# Mutations in an antibody Fv directed at a FeoA-like domain protein

The target was a ferrous iron transporter FeoA-like domain-containing protein: MFLNKLTYTLRLFKINLNKVQGQTKSVADMVDGETAVISGFTDDQISVKLLEMGFLPGTAVRFNFKAPFGDPVCVSVSGYDLSLRLEEAATISIFN

The starting binder was an antibody Fv: VH: QVQLVQSGAEVKKPGASVKVSCKASGYIFTSNDLNWMRQAPGQGLEWMGWINPNSGTATYADKFQGRVTFTLDTSISTAYMELSRLRSDDTAVYYCAREDNMGSLQVKVITIWGQGTLVTVSS VL: DVVMTQSPLSLPVTLGQPASISCRSSQSLQLRPNVSNLHWYLQKPGQSPQLLIYLMSNRFSGVPDRFSGSGSGTDFTLKISRVEAEDVGVYYCMQGIRGPFTFGQGTKLEIK

Backbone model:
């Protein structure tokens, strides 16, 4: 009874931990001048805004620079430059 | 039709500054980033940085940070590179070059180059 | 910095024969399987560089089909199936994966 619930909870925790530990590189991890291809998103709410801004899976993004305090960051995508909060950039997954 | 035409050759003394111009024609100047490269005589190519002509934001290679400035005059579709505190090893041909979005991934690639500007630094 | 290493640095070739130039990067340039942020330029004598191959294997507009590019994430090859007199010059590979953008040392192709 309690052992089964603990085992189920530990599996859910392990899945969530593996998701966080197995997190692919994000736009927030890029260096100046780096280009990568967008693979997807990790936040369902923010992704709607990002898709409307032109962050499309399968398209290239270039990291242009980071502001002095590390926020916002400037990137190029879909032919134009955009500013993102570091938190937003962290939700955009890229292929390694 | 797309062209980048650079200013003429310059001779400078050590410690001076040089400003090279790059006039664009045949496209909308603000639509494409411009890169600057140089090539010392008999040597390979070296990237110096880029500028976004729409925002005016420039990125410089660390080697040139503090000595190089990229500027624009969008009214005449012209970019400038100014290199200060010149020394003899700054003798090179300086190039501007346009980026385009290439392929289905729309990756930025340097495509069209200006003709180059020889800058000679000698005492 | 990503170091780009070309070989050979000097390449004498007989007209009509194939030529091959190697470029290696110190870090992966791969964007996706079979797509790398690696470009090839030709600088003919007295001219500025011109783009030949972009993203590893795509010929730029106007480039003859005797030029081809291939490679992996770190190991790249430019091939010319039959060298012509107009192919003389210095060939450079360039990486665009991250700043500072860097070029190989160049390979001077000459007709022997």
């Amino acid at each position: 009874m309690f052992l089964n619930k603990l085992t189920y909870t530990l599996r859910l925790f392990k899945i969530n931990l593996n998701k966080v530990q197995g997190q692919t590189k994000s736009v927030a991890d890029m260096v100046d001048g780096e280009t990568a291809v967008i693979s997807g998103f990790t936040d369902d709410q923010i992704s709607v805004k990002l898709l409307e801004m032109g962050f499309l899976p399968g398209t290239a993004v270039r990291f242009n620079f980071k502001a002095p305090f590390g926020d916002p960051v400037c990137v190029s995508v879909s032919g134009y430059d955009l500013s993102l909060r570091l938190e937003e950039a962290a939700t955009i997954s890229i292929f390694n | 039709q797309v062209q980048l035409v650079q200013s003429g050759a310059e001779v400078k003394k050590p410690g001076a500054s040089v400003k090279v111009s790059c006039k664009a024609s045949g496209y909308i100047f603000t639509s494409n980033d411009l890169n600057w490269m140089r090539q010392a005589p008999g040597q390979g190519l070296e990237w110096m940085g880029w500028i976004n002509p729409n925002s005016g934001t420039a990125t410089y290679a660390d080697k040139f940070q503090g000595r190089v400035t990229f500027t624009l005059d969008t009214s005449i579709s012209t970019a400038y590179m100014e290199l200060s505190r010149l020394r003899s090893d700054d003798t090179a041909v300086y190039y501007c070059a346009r980026e385009d979005n290439m392929g289905s991934l729309q990756v930025k690639v340097i495509t069209i180059w200006g003709q180059g500007t020889l800058v000679t630094v000698s005492s | 910095d990503v170091v780009m290493t070309q070989s050979p640095l000097s390449l004498p070739v007989t007209l009509g024969q194939p030529a091959s130039i190697s470029c290696r990067s110190s870090q992966s340039l791969q964007l996706r399987p079979n797509v790398s942020n690696l470009h090839w330029y030709l600088q003919k004598p007295g001219q500025s560089p011109q783009l030949l191959i972009y993203l590893m294997s795509n010929r730029f507009s106007g480039v003859p089909d005797r030029f081809s590019g291939s490679g992996s994430g770190t190991d790249f090859t430019l091939k010319i199936s039959r060298v012509e007199a107009e192919d003389v010059g210095v060939y450079y590979c360039m990486q665009g994966i991250r700043g500072p953008f860097t070029f190989g040392q160049g390979t001077k192709l000459e007709i022997k």

Numbering runs sequentially along each chain. Binder residues are labelled heavy or light, and unlabelled residues belong to the target. All structures and outcomes were computed, and none was tested experimentally.

At the starting site, R62 formed salt bridges with heavy D33 and heavy E99 and lay against heavy W50 and heavy K108. CDR-L3 ran along the target from V31 to T35, while CDR-L1 covered T35 to V37 and F95. Each candidate was made from, and compared with, the best design so far, termed the baseline.

## Heavy S104E/light G99A

With heavy S104E/light G99A installed, the binder was predicted to be far superior, and it became the baseline. Neither serine nor glutamate at heavy 104, in CDR-H3, held a steady contact. In CDR-L3, alanine lost the glycine's backbone hydrogen bond to D32 and only grazed D32 and G33. Other contacts also lapsed, leaving the gain unexplained.

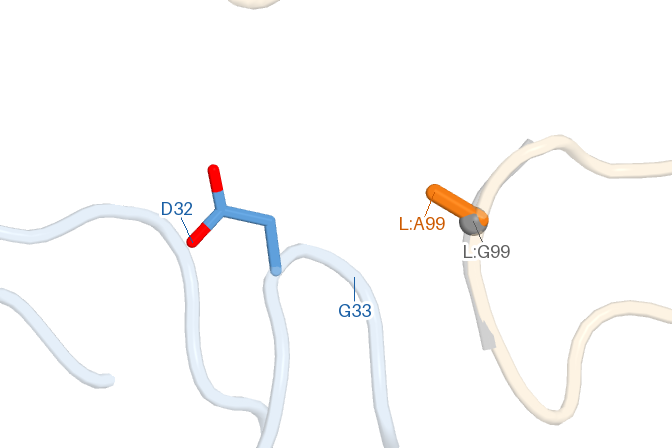
Light G99A beside D32 and G33, with the old residue gray, the new orange and the target blue. These views use one predicted model apiece and draw its polar contacts as dashes; some don't hold up in repeat predictions, and the text doesn't count them.

## Heavy N52S/light L31I

For the binder carrying heavy N52S/light L31I, predicted association was disfavored relative to the baseline. Serine preserved the CDR-H2 hydrogen bond to D81, whereas isoleucine shifted the CDR-L1 contact from T35 to V37. Either mutation could have been responsible, and neither was kept.

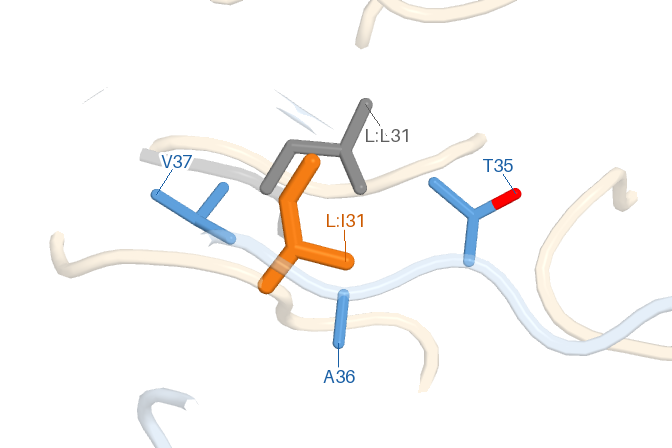
Light L31I beside T35, A36 and V37.

## Light A99G

On inspection, light A99G seemed binding-neutral in the model, so alanine stayed. Glycine restored the backbone hydrogen bond to D32 without evident benefit. Because this candidate differed from the start only by heavy S104E, that mutation probably accounted for the earlier gain.

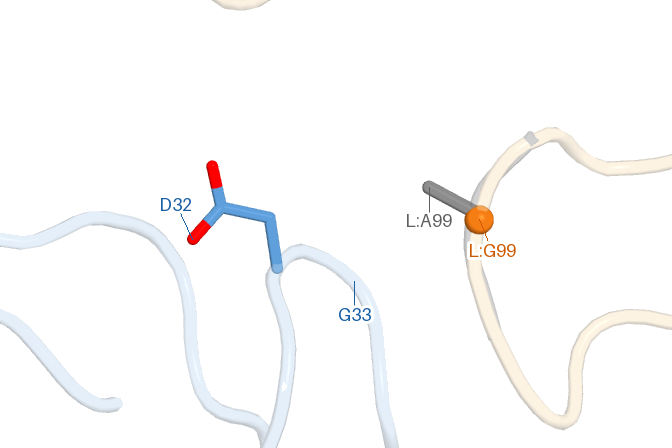
Light A99G beside D32 and G33.

## Heavy K108Y

Consider heavy K108Y, which greatly worsened predicted binding and was discarded. The CDR-H3 lysine had rested against R62 despite their like charges. The tyrosine candidate could not be placed reliably on the target, so its contacts remained uncertain.

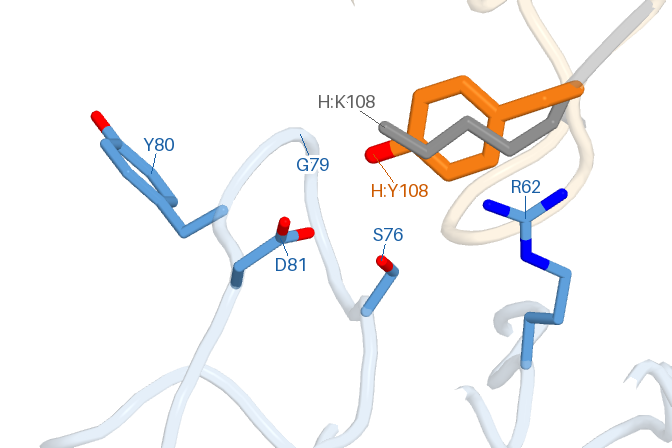
Heavy K108Y superimposed on the baseline pose, near R62, S76 and G79.

## Light R32V

With light R32V installed, the binder proved superior in the model and became the baseline. Arginine had merely brushed G58, whereas valine settled among F13, I15, V37 and F95. This hydrophobic patch presumably suited a compact nonpolar side chain better than a long, charged one. Heavy E104 also gained a salt bridge and hydrogen bond with K5 and contact with L12, while light F101 loosened from G33.

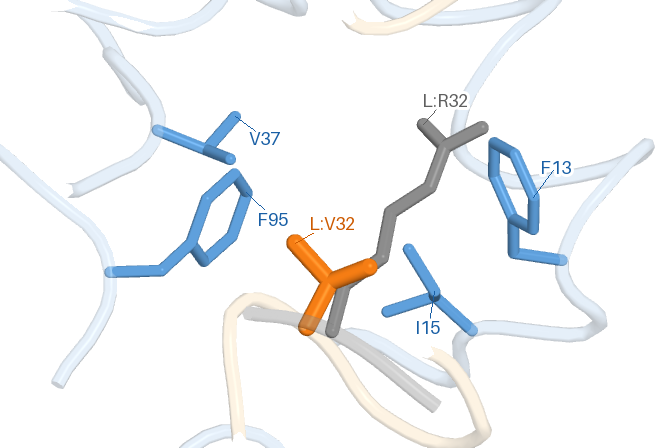
Light R32V among F13, I15, V37 and F95, with the old binder superimposed on the new pose.

## Light V32I

For the binder carrying light V32I, computed association was on par with the baseline. Isoleucine retained V37 and F95 but lost F13 and I15, and CDR-H3 shed several contacts with the target's helix. The larger aliphatic residue appeared tolerable, but valine was kept.

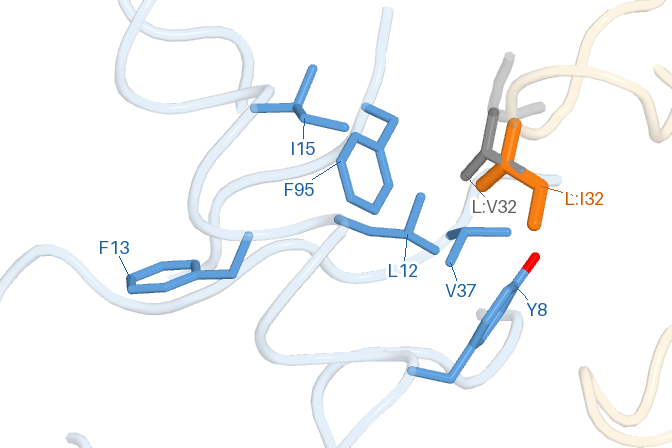
Light V32I near F13, I15, V37 and F95.

## Heavy T57I

Heavy T57I appeared neutral for predicted binding and was not adopted. Both side chains lay against F65, suggesting that this CDR-H2 contact neither required a hydroxyl nor profited from more nonpolar bulk.

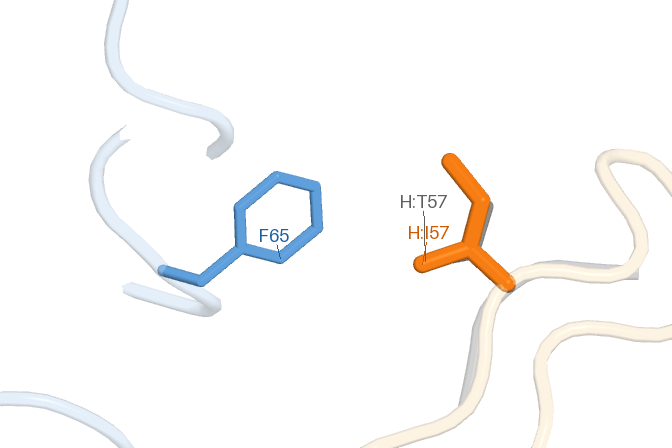
Heavy T57I beside F65.

## Light P33I/R98N

Next came light P33I/R98N, which worsened modelled binding and was rejected. Proline had packed against I15, whereas isoleucine scarcely reached N18. Asparagine gave up the arginine's salt bridge to E34, and CDR-H3 lost helix contacts. Lost packing or lost charge pairing could each have contributed.

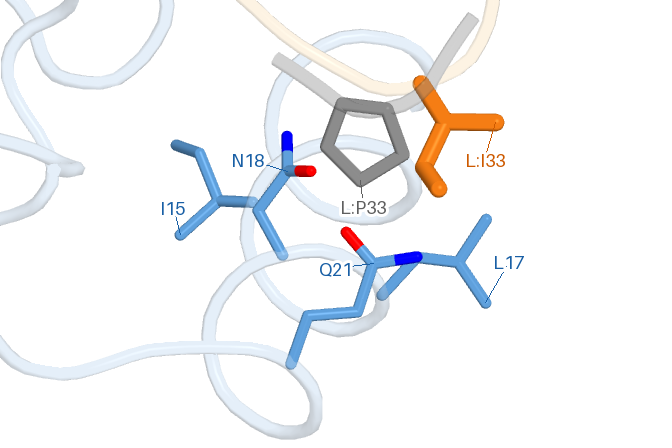
Light P33I near I15, L17, N18 and Q21.

## Light L31R/V35I

With light L31R/V35I installed, the binder was predicted to be far inferior, and the baseline stood. Arginine exchanged the leucine's packing against T35 for a hydrogen bond to its backbone and a salt bridge with E34. Isoleucine lost the valine's contact with F13, which heavy L105 also released. The new polar bonds apparently could not offset the lost packing.

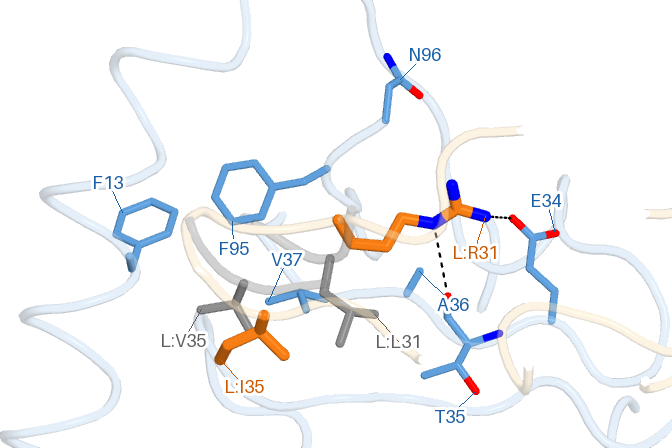
Light L31R/V35I near F13, E34, T35 and V37.

## Heavy K108Y with light V32 present

For the binder carrying heavy K108Y on the newer baseline, predicted association was strongly disfavored, and lysine stayed. Tyrosine kept contact with R62, added S76 and G79, and hydrogen-bonded to the G79 backbone. However, heavy W50 lost G33, and heavy E104 lost L12 and its hydrogen bond to K5. The ring may have been accommodated at the expense of the wider interface.

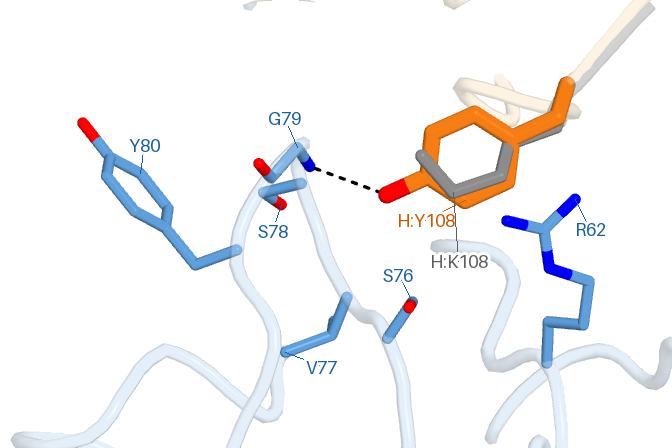
Heavy K108Y beside R62, S76 and G79.

## Light L31R/F101M

Light L31R/F101M seemed to hurt computed binding severely and was set aside. Arginine again traded T35 packing for a salt bridge with E34, while light V32 and light P33 both lost I15. Methionine, like the CDR-L3 phenylalanine before it, hardly met the target. Suspicion fell on the recurring arginine, although it was never tried alone.

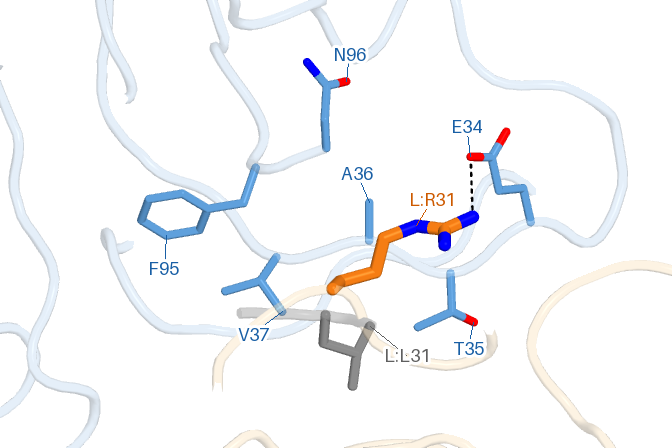
Light L31R near E34, T35 and V37.

## Heavy E104P/light N34G

Consider heavy E104P/light N34G, which left predicted binding essentially unchanged and was not retained. Proline surrendered the glutamate's contacts with K5, L12 and F13 and only skimmed G58. Glycine lost the asparagine's hydrogen bond to the F13 backbone. The contacts did not explain why such losses cost so little.

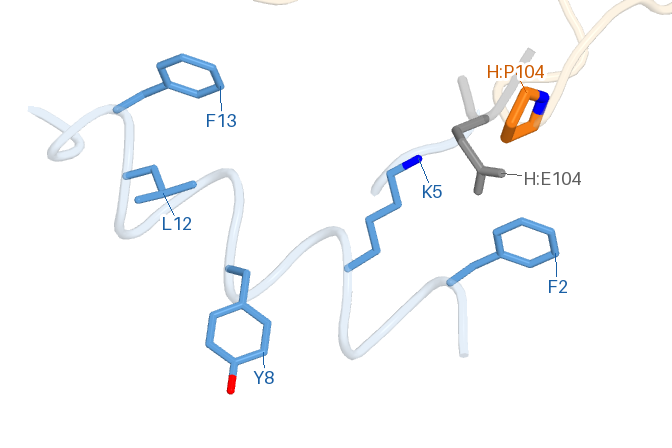
Heavy E104P near K5, Y8, L12 and F13.

## Light L31I

With light L31I installed alone, the binder was predicted to be inferior, so leucine remained. Packing moved from T35 to A36, and contacts gained elsewhere did not compensate. Branching close to the backbone may have fitted this strand poorly, which could also explain the result for heavy N52S/light L31I.

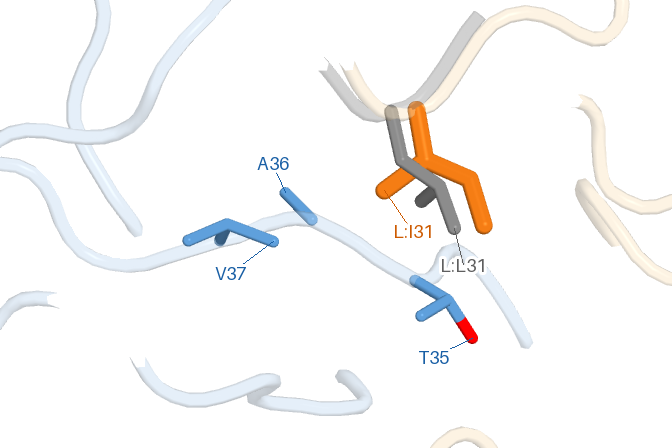
Light L31I against T35, A36 and V37.

## Heavy N101L

For the binder carrying heavy N101L, modelled association was favored, making it the new baseline. The CDR-H3 asparagine had only grazed G79, whereas leucine lay against both S78 and G79, plausibly covering this loop without the cost of burying an amide. Heavy K108 also gained a hydrogen bond to S76, and light A99 a backbone hydrogen bond to G33.

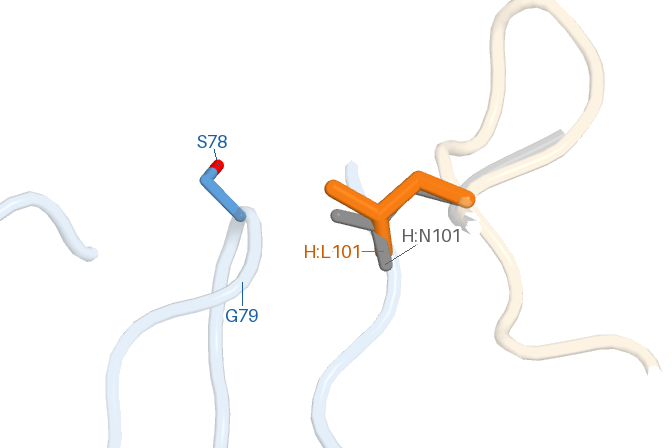
Heavy N101L beside S78 and G79.

## Light I97L

Light I97L seemed binding-neutral in the prediction and was not carried forward. Both residues made the same backbone hydrogen bond with T35, an interaction that similar side chains would be expected to preserve.

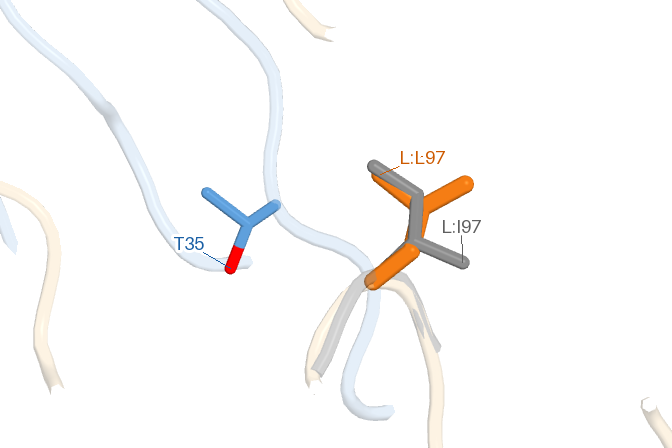
Light I97L beside T35.

## Heavy E99Q/light L31M

Next came heavy E99Q/light L31M, which sharply worsened predicted binding and was rejected. Glutamine removed a charge that had paired with R62, and methionine replaced the leucine lying against T35. No dependable complex emerged, and the two effects could not be separated.

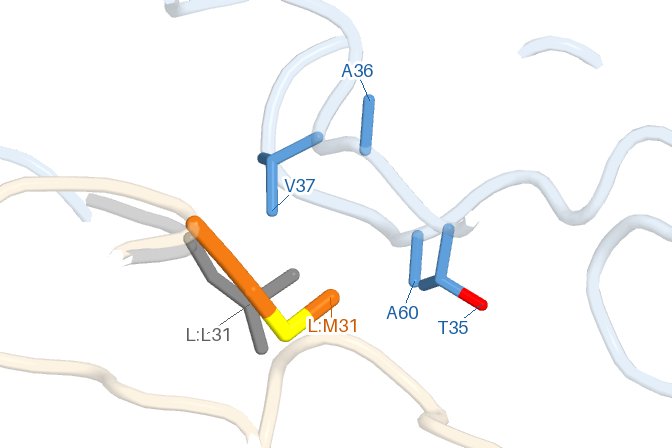
Light L31M superimposed on the baseline pose, near T35, A36, V37 and A60.

## Heavy N101L/S104E with light R32V/G99A

The best design combined these four mutations: VH: QVQLVQSGAEVKKPGASVKVSCKASGYIFTSNDLNWMRQAPGQGLEWMGWINPNSGTATYADKFQGRVTFTLDTSISTAYMELSRLRSDDTAVYYCAREDLMGELQVKVITIWGQGTLVTVSS VL: DVVMTQSPLSLPVTLGQPASISCRSSQSLQLVPNVSNLHWYLQKPGQSPQLLIYLMSNRFSGVPDRFSGSGSGTDFTLKISRVEAEDVGVYYCMQGIRAPFTFGQGTKLEIK

It was predicted to bind far better than the start, and its interface was modelled with confidence.

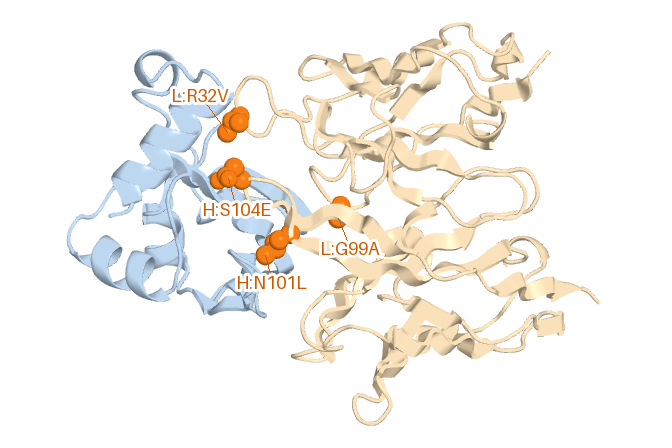
The final complex, with the target pale blue, the binder pale orange and the mutated side chains as orange spheres.

The predictions favored aliphatic residues at two sites: valine or isoleucine at light 32, against V37 and F95, and leucine at heavy 101, against S78 and G79. Glutamate appeared preferable to serine at heavy 104, although the tolerated proline candidate suggested that its salt bridge was dispensable.

The favored designs held R62 with acidic heavy D33 and heavy E99, aromatic heavy W50 and flexible heavy K108. They also kept light L31 against T35, light P33 against I15, light V35 against F13 and light R98 paired with E34, though of these retained positions only heavy 108 and light 31 were varied alone. Heavy 57 and light 97 accepted modest changes. The predictions argued against tyrosine at heavy 108 and isoleucine at light 31 and, less directly, against arginine at light 31 or removing the charges that paired with R62 and E34.